Biochemist: The target is a DUF2577 domain-containing protein from Bacillales.

Target sequence: MLDIIKKASLGAVSNTNPVAFSYGQVTGAEPLQIQVDQRFVLSGSALVLPEAVTECRIELDGRQLLIRRGLEPGDRVLLLRMQGGQSYVVLDRLVDL

Starting minibinder: SPEIEQALREFQQQMRNLTESFPELVEQDPNKSPARLAQLTRLREKAKIGYFLLFIARVRRLQ

A model of the two together, with the target as the first chain:
């Protein structure tokens, strides 16, 4: 968590766009695109992506095993809008019951 | 020092902003289950801890 917030904090800090939580929906995976509410799409350097929401594979007995899938179109995520509004941290994928 | 005082004020404002953003976030989520509330609450606390650690690092650099 600290490393993710450090990376996002290198963006602008502004009193006119405070830190806030926001929801997002993944609209594309390669490249990663996340729509925030109904207003805009984030991609590239605007997104800070922690390892915990990325694909994780391991090798066991010469086989590749998928432990955790990456973000896919349709996924909902919780975002942390960094102060200044220039960077968003993807805090976690949200799963509907 | 004035720089440390400014850093503290900014950190406190960031903590207030996160706290004030949370009730609307919970209200807007279509999933009202206790599991989702627990997930959102845990993520709020993780974000707060992250900002606290950034504040500490900034203070150490200013001393």
């Amino acid at each position: 968590m600290l490393d993710i917030i450090k990376k996002a904090s290198l963006g602008a800090v502004s009193n006119t766009n405070p830190v806030a939580f926001s929801y997002g929906q993944v609209t594309g995976a390669e490249p990663l695109q996340i729509q925030v509410d109904q207003r805009f799409v984030l991609s590239g350097s605007a997104l800070v992506l922690p390892e915990a929401v990325t694909e994780c594979r391991i090798e066991l007995d010469g086989r590749q095993l998928l432990i955790r899938r990456g973000l896919e179109p349709g996924d909902r995520v919780l975002l942390l809008r960094m102060q200044g509004g220039q960077s968003y941290v993807v805090l976690d994928r949200l799963v509907d019951l | 020092s004035p720089e440390i005082e400014q850093a503290l004020r900014e950190f406190q404002q960031q903590m207030r902003n996160l706290t004030e953003s949370f009730p609307e976030l919970v209200e807007q989520d279509p999933n009202k289950s206790p599991a989702r509330l627990a997930q959102l609450t845990r993520l709020r606390e993780k974000a707060k801890i992250g900002y606290f650690l950034l504040f500490i690092a900034r203070v150490r650099r200013l001393q």

Structural biologist: Nothing here is measured; the structures and the effects on binding are all computed predictions.

Biochemist: The first step changes the binder's Leu25 to Trp and Ser33 to Leu. What happens?

Structural biologist: The pair ranks far worse than the start. Leu25, in helix 1, sits against the target's Phe21, Tyr23 and Leu78, while the binder's loop residue Ser33 has no lasting contact. The variant cannot be placed reliably on the target. Tryptophan may be too bulky, though the mutations aren't separated.

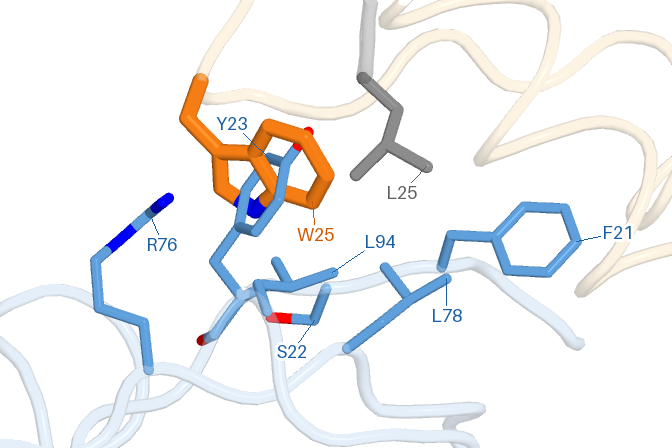
Leu25 to Trp near target Phe21, Tyr23 and Leu78, with the old side chain gray, the new one orange and target residues blue. Only one of the repeated predictions is pictured each time, with dashes for its possible hydrogen bonds; a bond that most other predictions lack is treated as absent in the text.

Biochemist: What about Ala47 to Val, in helix 2?

Structural biologist: It comes out ahead in the prediction and becomes the best design so far. Alanine reaches only the target's Phe21; valine also meets Leu80 and Leu91. Filling out this hydrophobic patch seems to outweigh losing binder Gln14's hydrogen bond to target Gln83 and some packing by binder Tyr51.

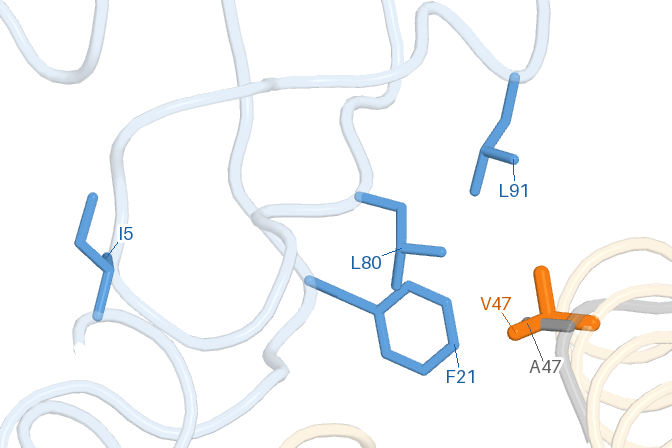
Ala47 to Val beside target Phe21, Leu80 and Leu91.

Biochemist: With Val47 in place, how does Gln14 to Ile fare?

Structural biologist: It is predicted to weaken binding greatly, so glutamine stays. This helix 1 residue rests on the target's Val19, and with isoleucine no dependable binding arrangement emerges. The contacts don't explain why, since isoleucine would ordinarily suit a valine neighbour.

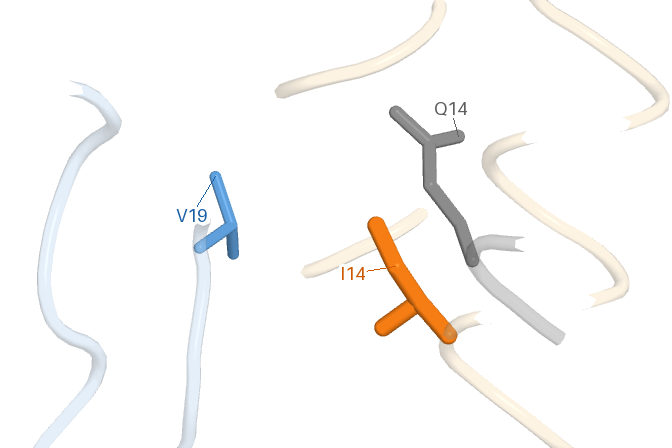
Gln14 to Ile next to target Val19.

Biochemist: And Arg44 to Phe together with Tyr51 to Phe?

Structural biologist: That ranks better, and both helix 2 mutations carry forward. Position 44 still touches the target's Phe21, now with an aromatic ring in place of a charged chain. Position 51, without its hydroxyl, extends from target Val19 to Leu80 and Met82. Both plausibly suit this nonpolar surface, but neither can take the credit alone.

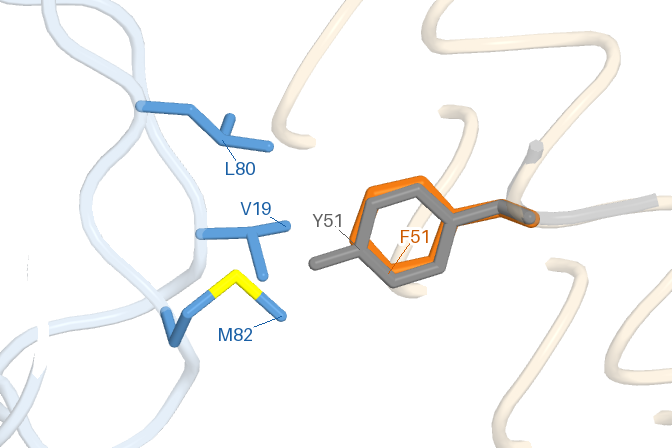
Tyr51 to Phe among target Val19, Leu80 and Met82.

Biochemist: What does Leu25 to Tyr do?

Structural biologist: It comes out behind in the prediction and is dropped. Tyrosine lies against the target's Ser22 and Tyr23, giving up leucine's contacts with Phe21 and Leu78 and the backbone hydrogen bond to Tyr23. The binder's loop also loses polar links to target Arg76 and Asp96. The ring probably fits poorly here.

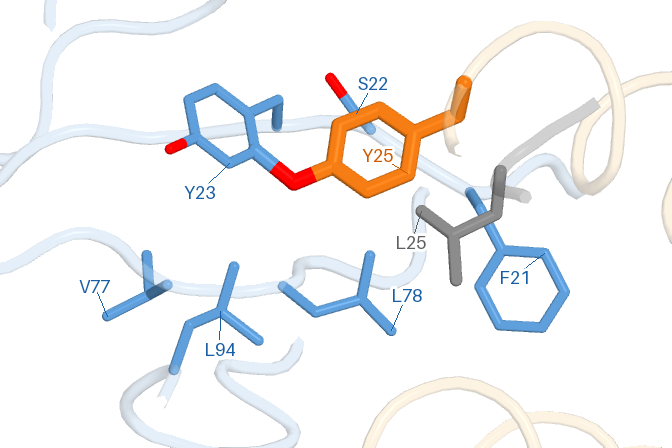
Leu25 to Tyr with target Phe21, Ser22, Tyr23 and Leu78.

Biochemist: Suppose the step is Leu25 to Val, with Phe51 to Tyr.

Structural biologist: This is predicted to strengthen binding, making it the best design so far. Valine keeps the target's Phe21, Tyr23 and Leu78 and adds Ser22, though the backbone hydrogen bond goes. The restored tyrosine touches only target Val19. Elsewhere, binder Leu18 and Ser21 gain packing, and Gln28 hydrogen-bonds to target Asp37. A shorter side chain may let helix 1 settle closer, but its effect isn't isolated.

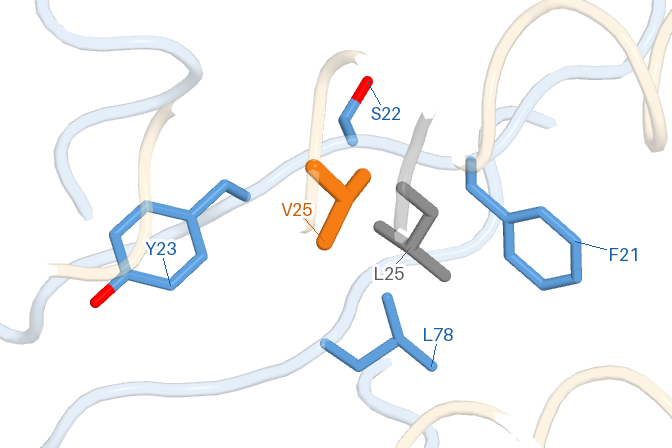
Leu25 to Val against target Phe21, Ser22, Tyr23 and Leu78.

Biochemist: From there, Val25 to Phe?

Structural biologist: It ranks far worse, and valine stays. Phenylalanine touches the same target residues and even regains the backbone hydrogen bond to Tyr23. However, the binder's Gln14, Leu18 and Ser21 lose packing along target Val19 to Phe21, which suggests that the ring displaces the helix.

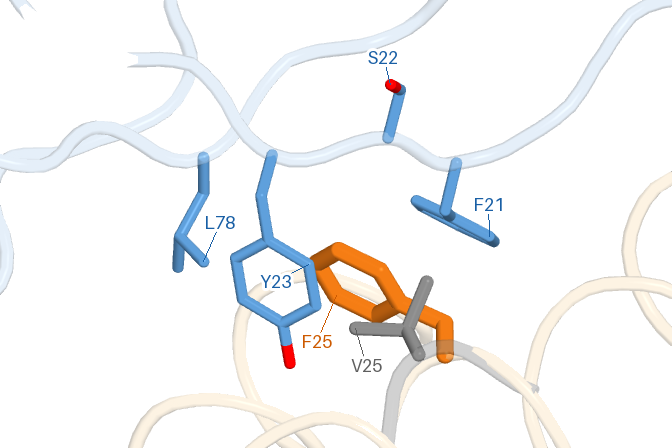
Val25 to Phe beside target Phe21, Ser22, Tyr23 and Leu78.

Biochemist: How about Gln28 to Thr plus Val47 to Asn?

Structural biologist: The prediction puts that far behind, with no convincing complex. Gln28 normally meets the target's Tyr23 and hydrogen-bonds to Asp37, which threonine may be too short to reach. Asparagine would put a polar amide against target Phe21, Leu80 and Leu91. Either could be responsible.

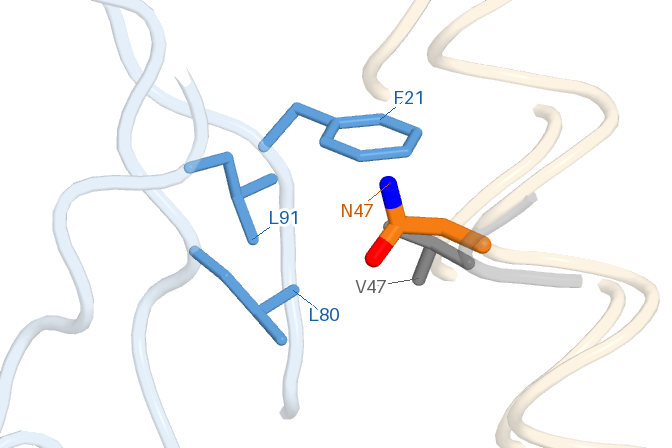
Val47 to Asn facing target Phe21, Leu80 and Leu91.

Biochemist: What comes of Gln14 to Arg and Phe22 to Arg?

Structural biologist: Binding is predicted to weaken sharply, and the binder's placement becomes uncertain. These helix 1 residues rest on the target's Val19 and Phe21, respectively. Burying charge against such greasy side chains is probably costly, although each mutation's share is unknown.

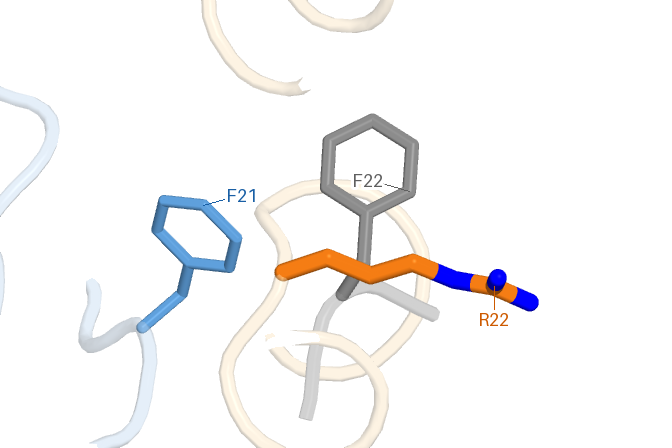
Phe22 to Arg next to target Phe21.

Biochemist: And Asn17 to Ile with Leu43 to Arg?

Structural biologist: They rank far worse. In helix 1, isoleucine keeps the target's Pro18 and adds Ala20. In helix 2, leucine touches target Leu78 and Asp92; arginine retains Leu78, reaches Met1 and Leu91, and forms a salt bridge with Asp92. Yet binder Phe22 leaves target Phe21, and binder Asp29 loses its hydrogen bond to target Tyr23. The local gains apparently don't repay those losses.

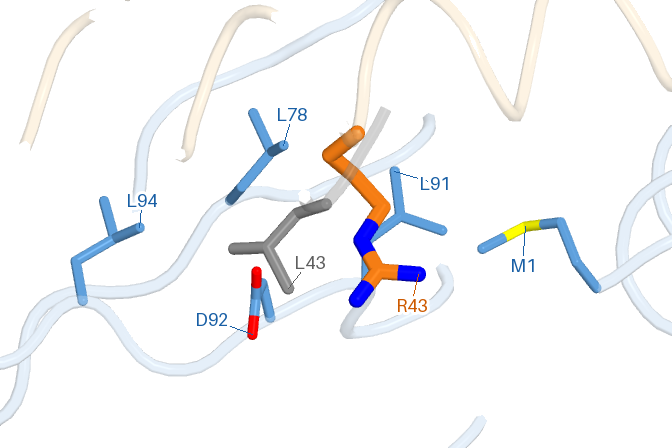
Leu43 to Arg among target Met1, Leu78, Leu91 and Asp92.

Biochemist: Where do Ser21 to Tyr and Arg36 to Ile land?

Structural biologist: Far behind in the prediction, without a trustworthy bound structure. The small Ser21 nestles against the target's Ala20 and Phe21, hydrogen-bonding to the latter's backbone. Arg36, in helix 2, lies on target Leu94, hydrogen-bonds to the Val95 backbone and pairs with Asp96. Tyrosine may crowd the first site, and isoleucine cannot supply the polar interactions at the second.

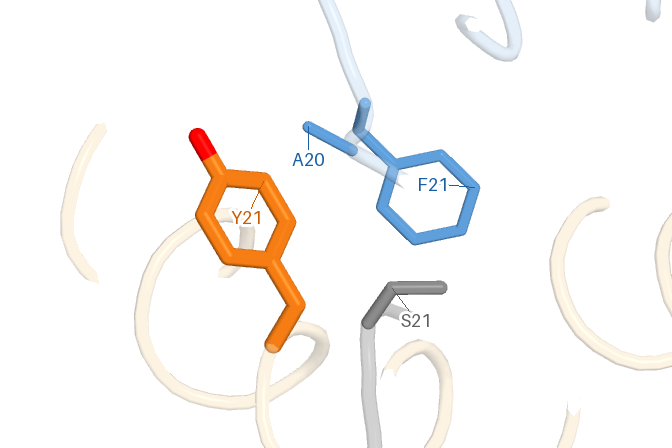
Ser21 to Tyr beside target Ala20 and Phe21.

Biochemist: What about Arg36 to Phe alone?

Structural biologist: That also ranks far worse. The ring touches the target's Arg76 and Leu94, but arginine's bonds to Val95 and Asp96 disappear, and the binder loses contacts with target Tyr23. Packing alone seems a poor substitute for a positive hydrogen-bond donor here.

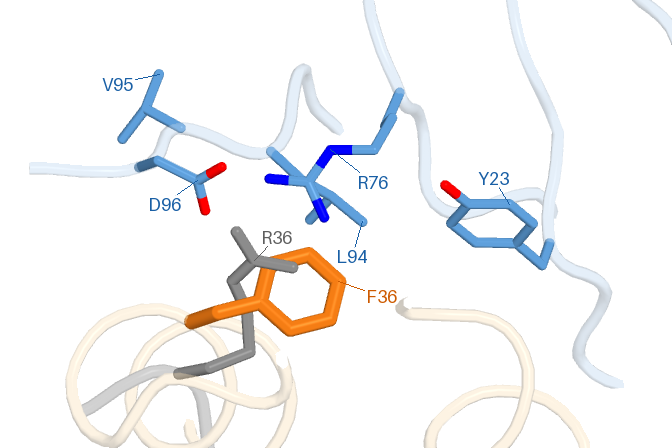
Arg36 to Phe near target Arg76, Leu94, Val95 and Asp96.

Biochemist: And Arg36 to Asn combined with Val47 to Gly?

Structural biologist: The combination is predicted to weaken binding greatly, leaving no well-defined complex. Asparagine is polar but lacks the charge to pair with target Asp96. Glycine removes the side chain covering target Phe21, Leu80 and Leu91, and may loosen the helix. Both could contribute.

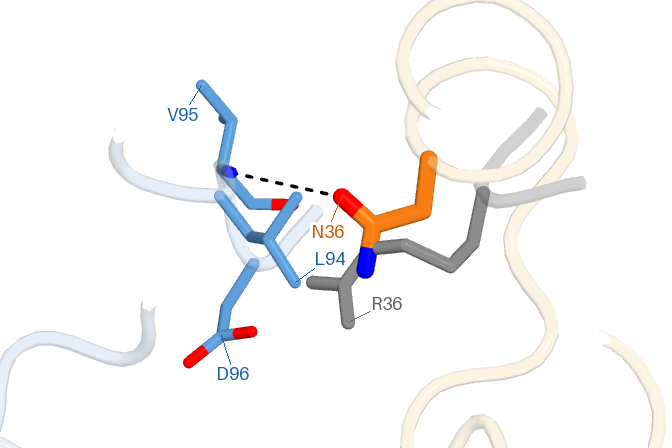
Arg36 to Asn with target Leu94, Val95 and Asp96.

Biochemist: How do Phe44 to Arg and Tyr51 to Phe compare?

Structural biologist: They rank about level with the best design so far and aren't adopted. Arginine still leans on the target's Phe21, and Phe51 adds target Ile5 and Leu80 to Val19, while binder Asp29 loses its hydrogen bond to target Tyr23. These positions may be tolerant, or the effects may cancel.

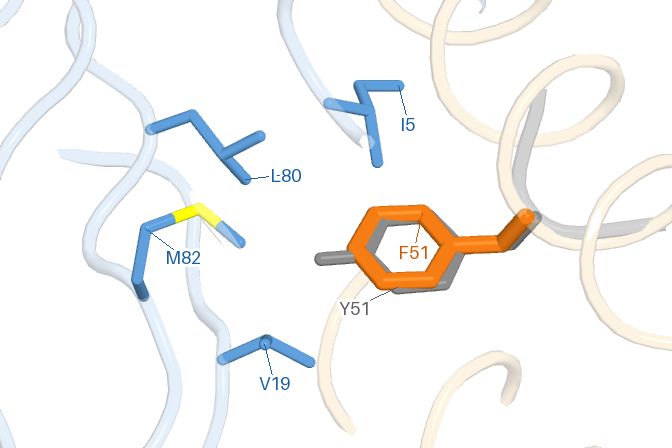
Tyr51 to Phe near target Ile5, Val19, Leu80 and Met82.

Biochemist: What happens with Val25 to Ala and Gln39 to Leu?

Structural biologist: Predicted binding is essentially unchanged, so neither carries forward. Alanine contacts only the target's Tyr23, including a backbone hydrogen bond. In helix 2, Gln39 bonds to the backbone of target Arg93 and touches Leu94, whereas leucine merely grazes that stretch. The contacts don't explain why these losses cost so little.

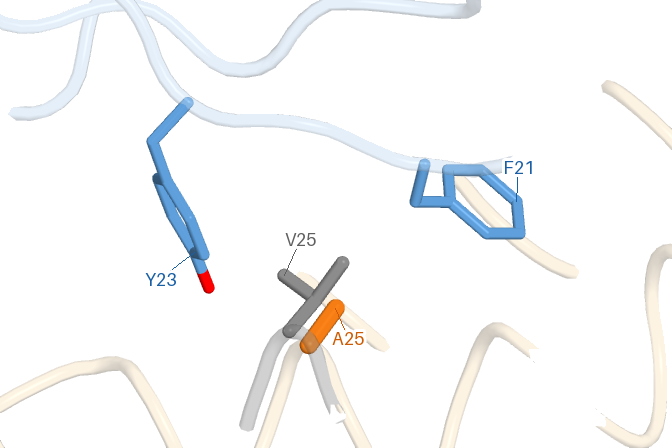
Val25 to Ala beside target Phe21 and Tyr23.

Biochemist: And Pro30 to Gln, in the loop?

Structural biologist: It comes out behind in the prediction. Proline rests against the target's Arg76, while glutamine finds no consistent partner, and binder Gln28 loses its packing on target Asp37. Proline's rigidity may help shape the loop.

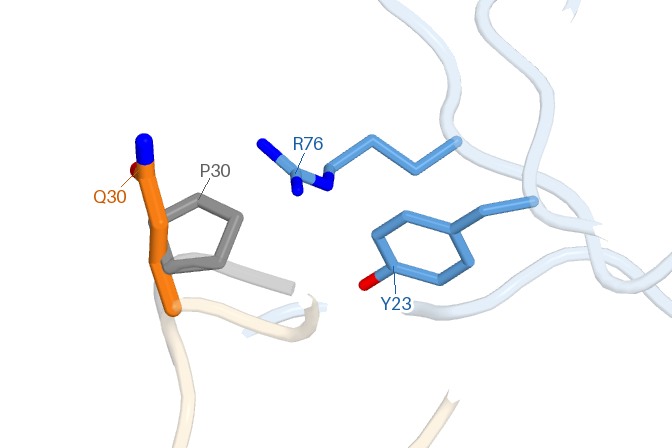
Pro30 to Gln near target Tyr23 and Arg76.

Biochemist: Which design is best overall?

Structural biologist: The one carrying Leu25 to Val, Arg44 to Phe and Ala47 to Val, with Tyr51 as at the start. It ranks far better than the starting design, and its interface is predicted with confidence.

Its sequence: SPEIEQALREFQQQMRNLTESFPEVVEQDPNKSPARLAQLTRLFEKVKIGYFLLFIARVRRLQ

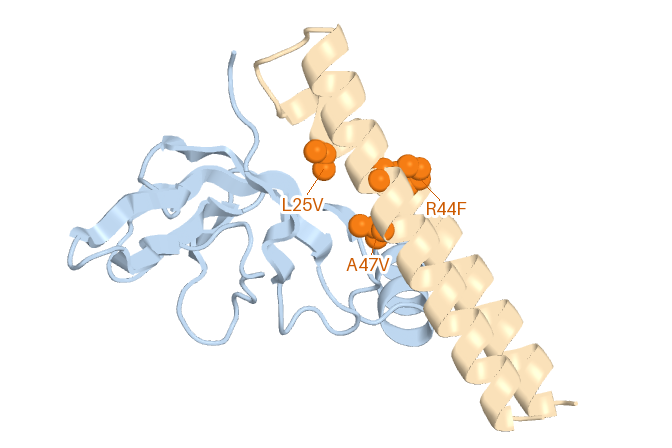
The final complex, with the target pale blue, the binder pale orange and side chains that differ from the start as orange spheres.

Biochemist: So what does this target want from a binder?

Structural biologist: The predictions favor well-fitted hydrophobic cover for the target's Phe21 and nearby Val19, Leu78, Leu80 and Leu91. The binder supplies it through Leu18, Phe22, Val25, Leu40, Leu43, Phe44 and Val47, with valine at 47 the clearest individual gain. Position 25 suits a compact aliphatic side chain, while 44 and 51 appear more accommodating.

Around that core, they favor the binder's small Ser21 bonding to the target backbone, Gln28 and Asp29 bonding to target Asp37 and Tyr23, and Arg36 pairing with target Asp96. The binder's Gln14 and Pro30 are also worth keeping. They disfavor aromatic rings at 25 and replacing Arg36. Less certainly, since these mutations come in pairs, they disfavor bulk at 21, arginine at 22 or 43, and asparagine or glycine at 47.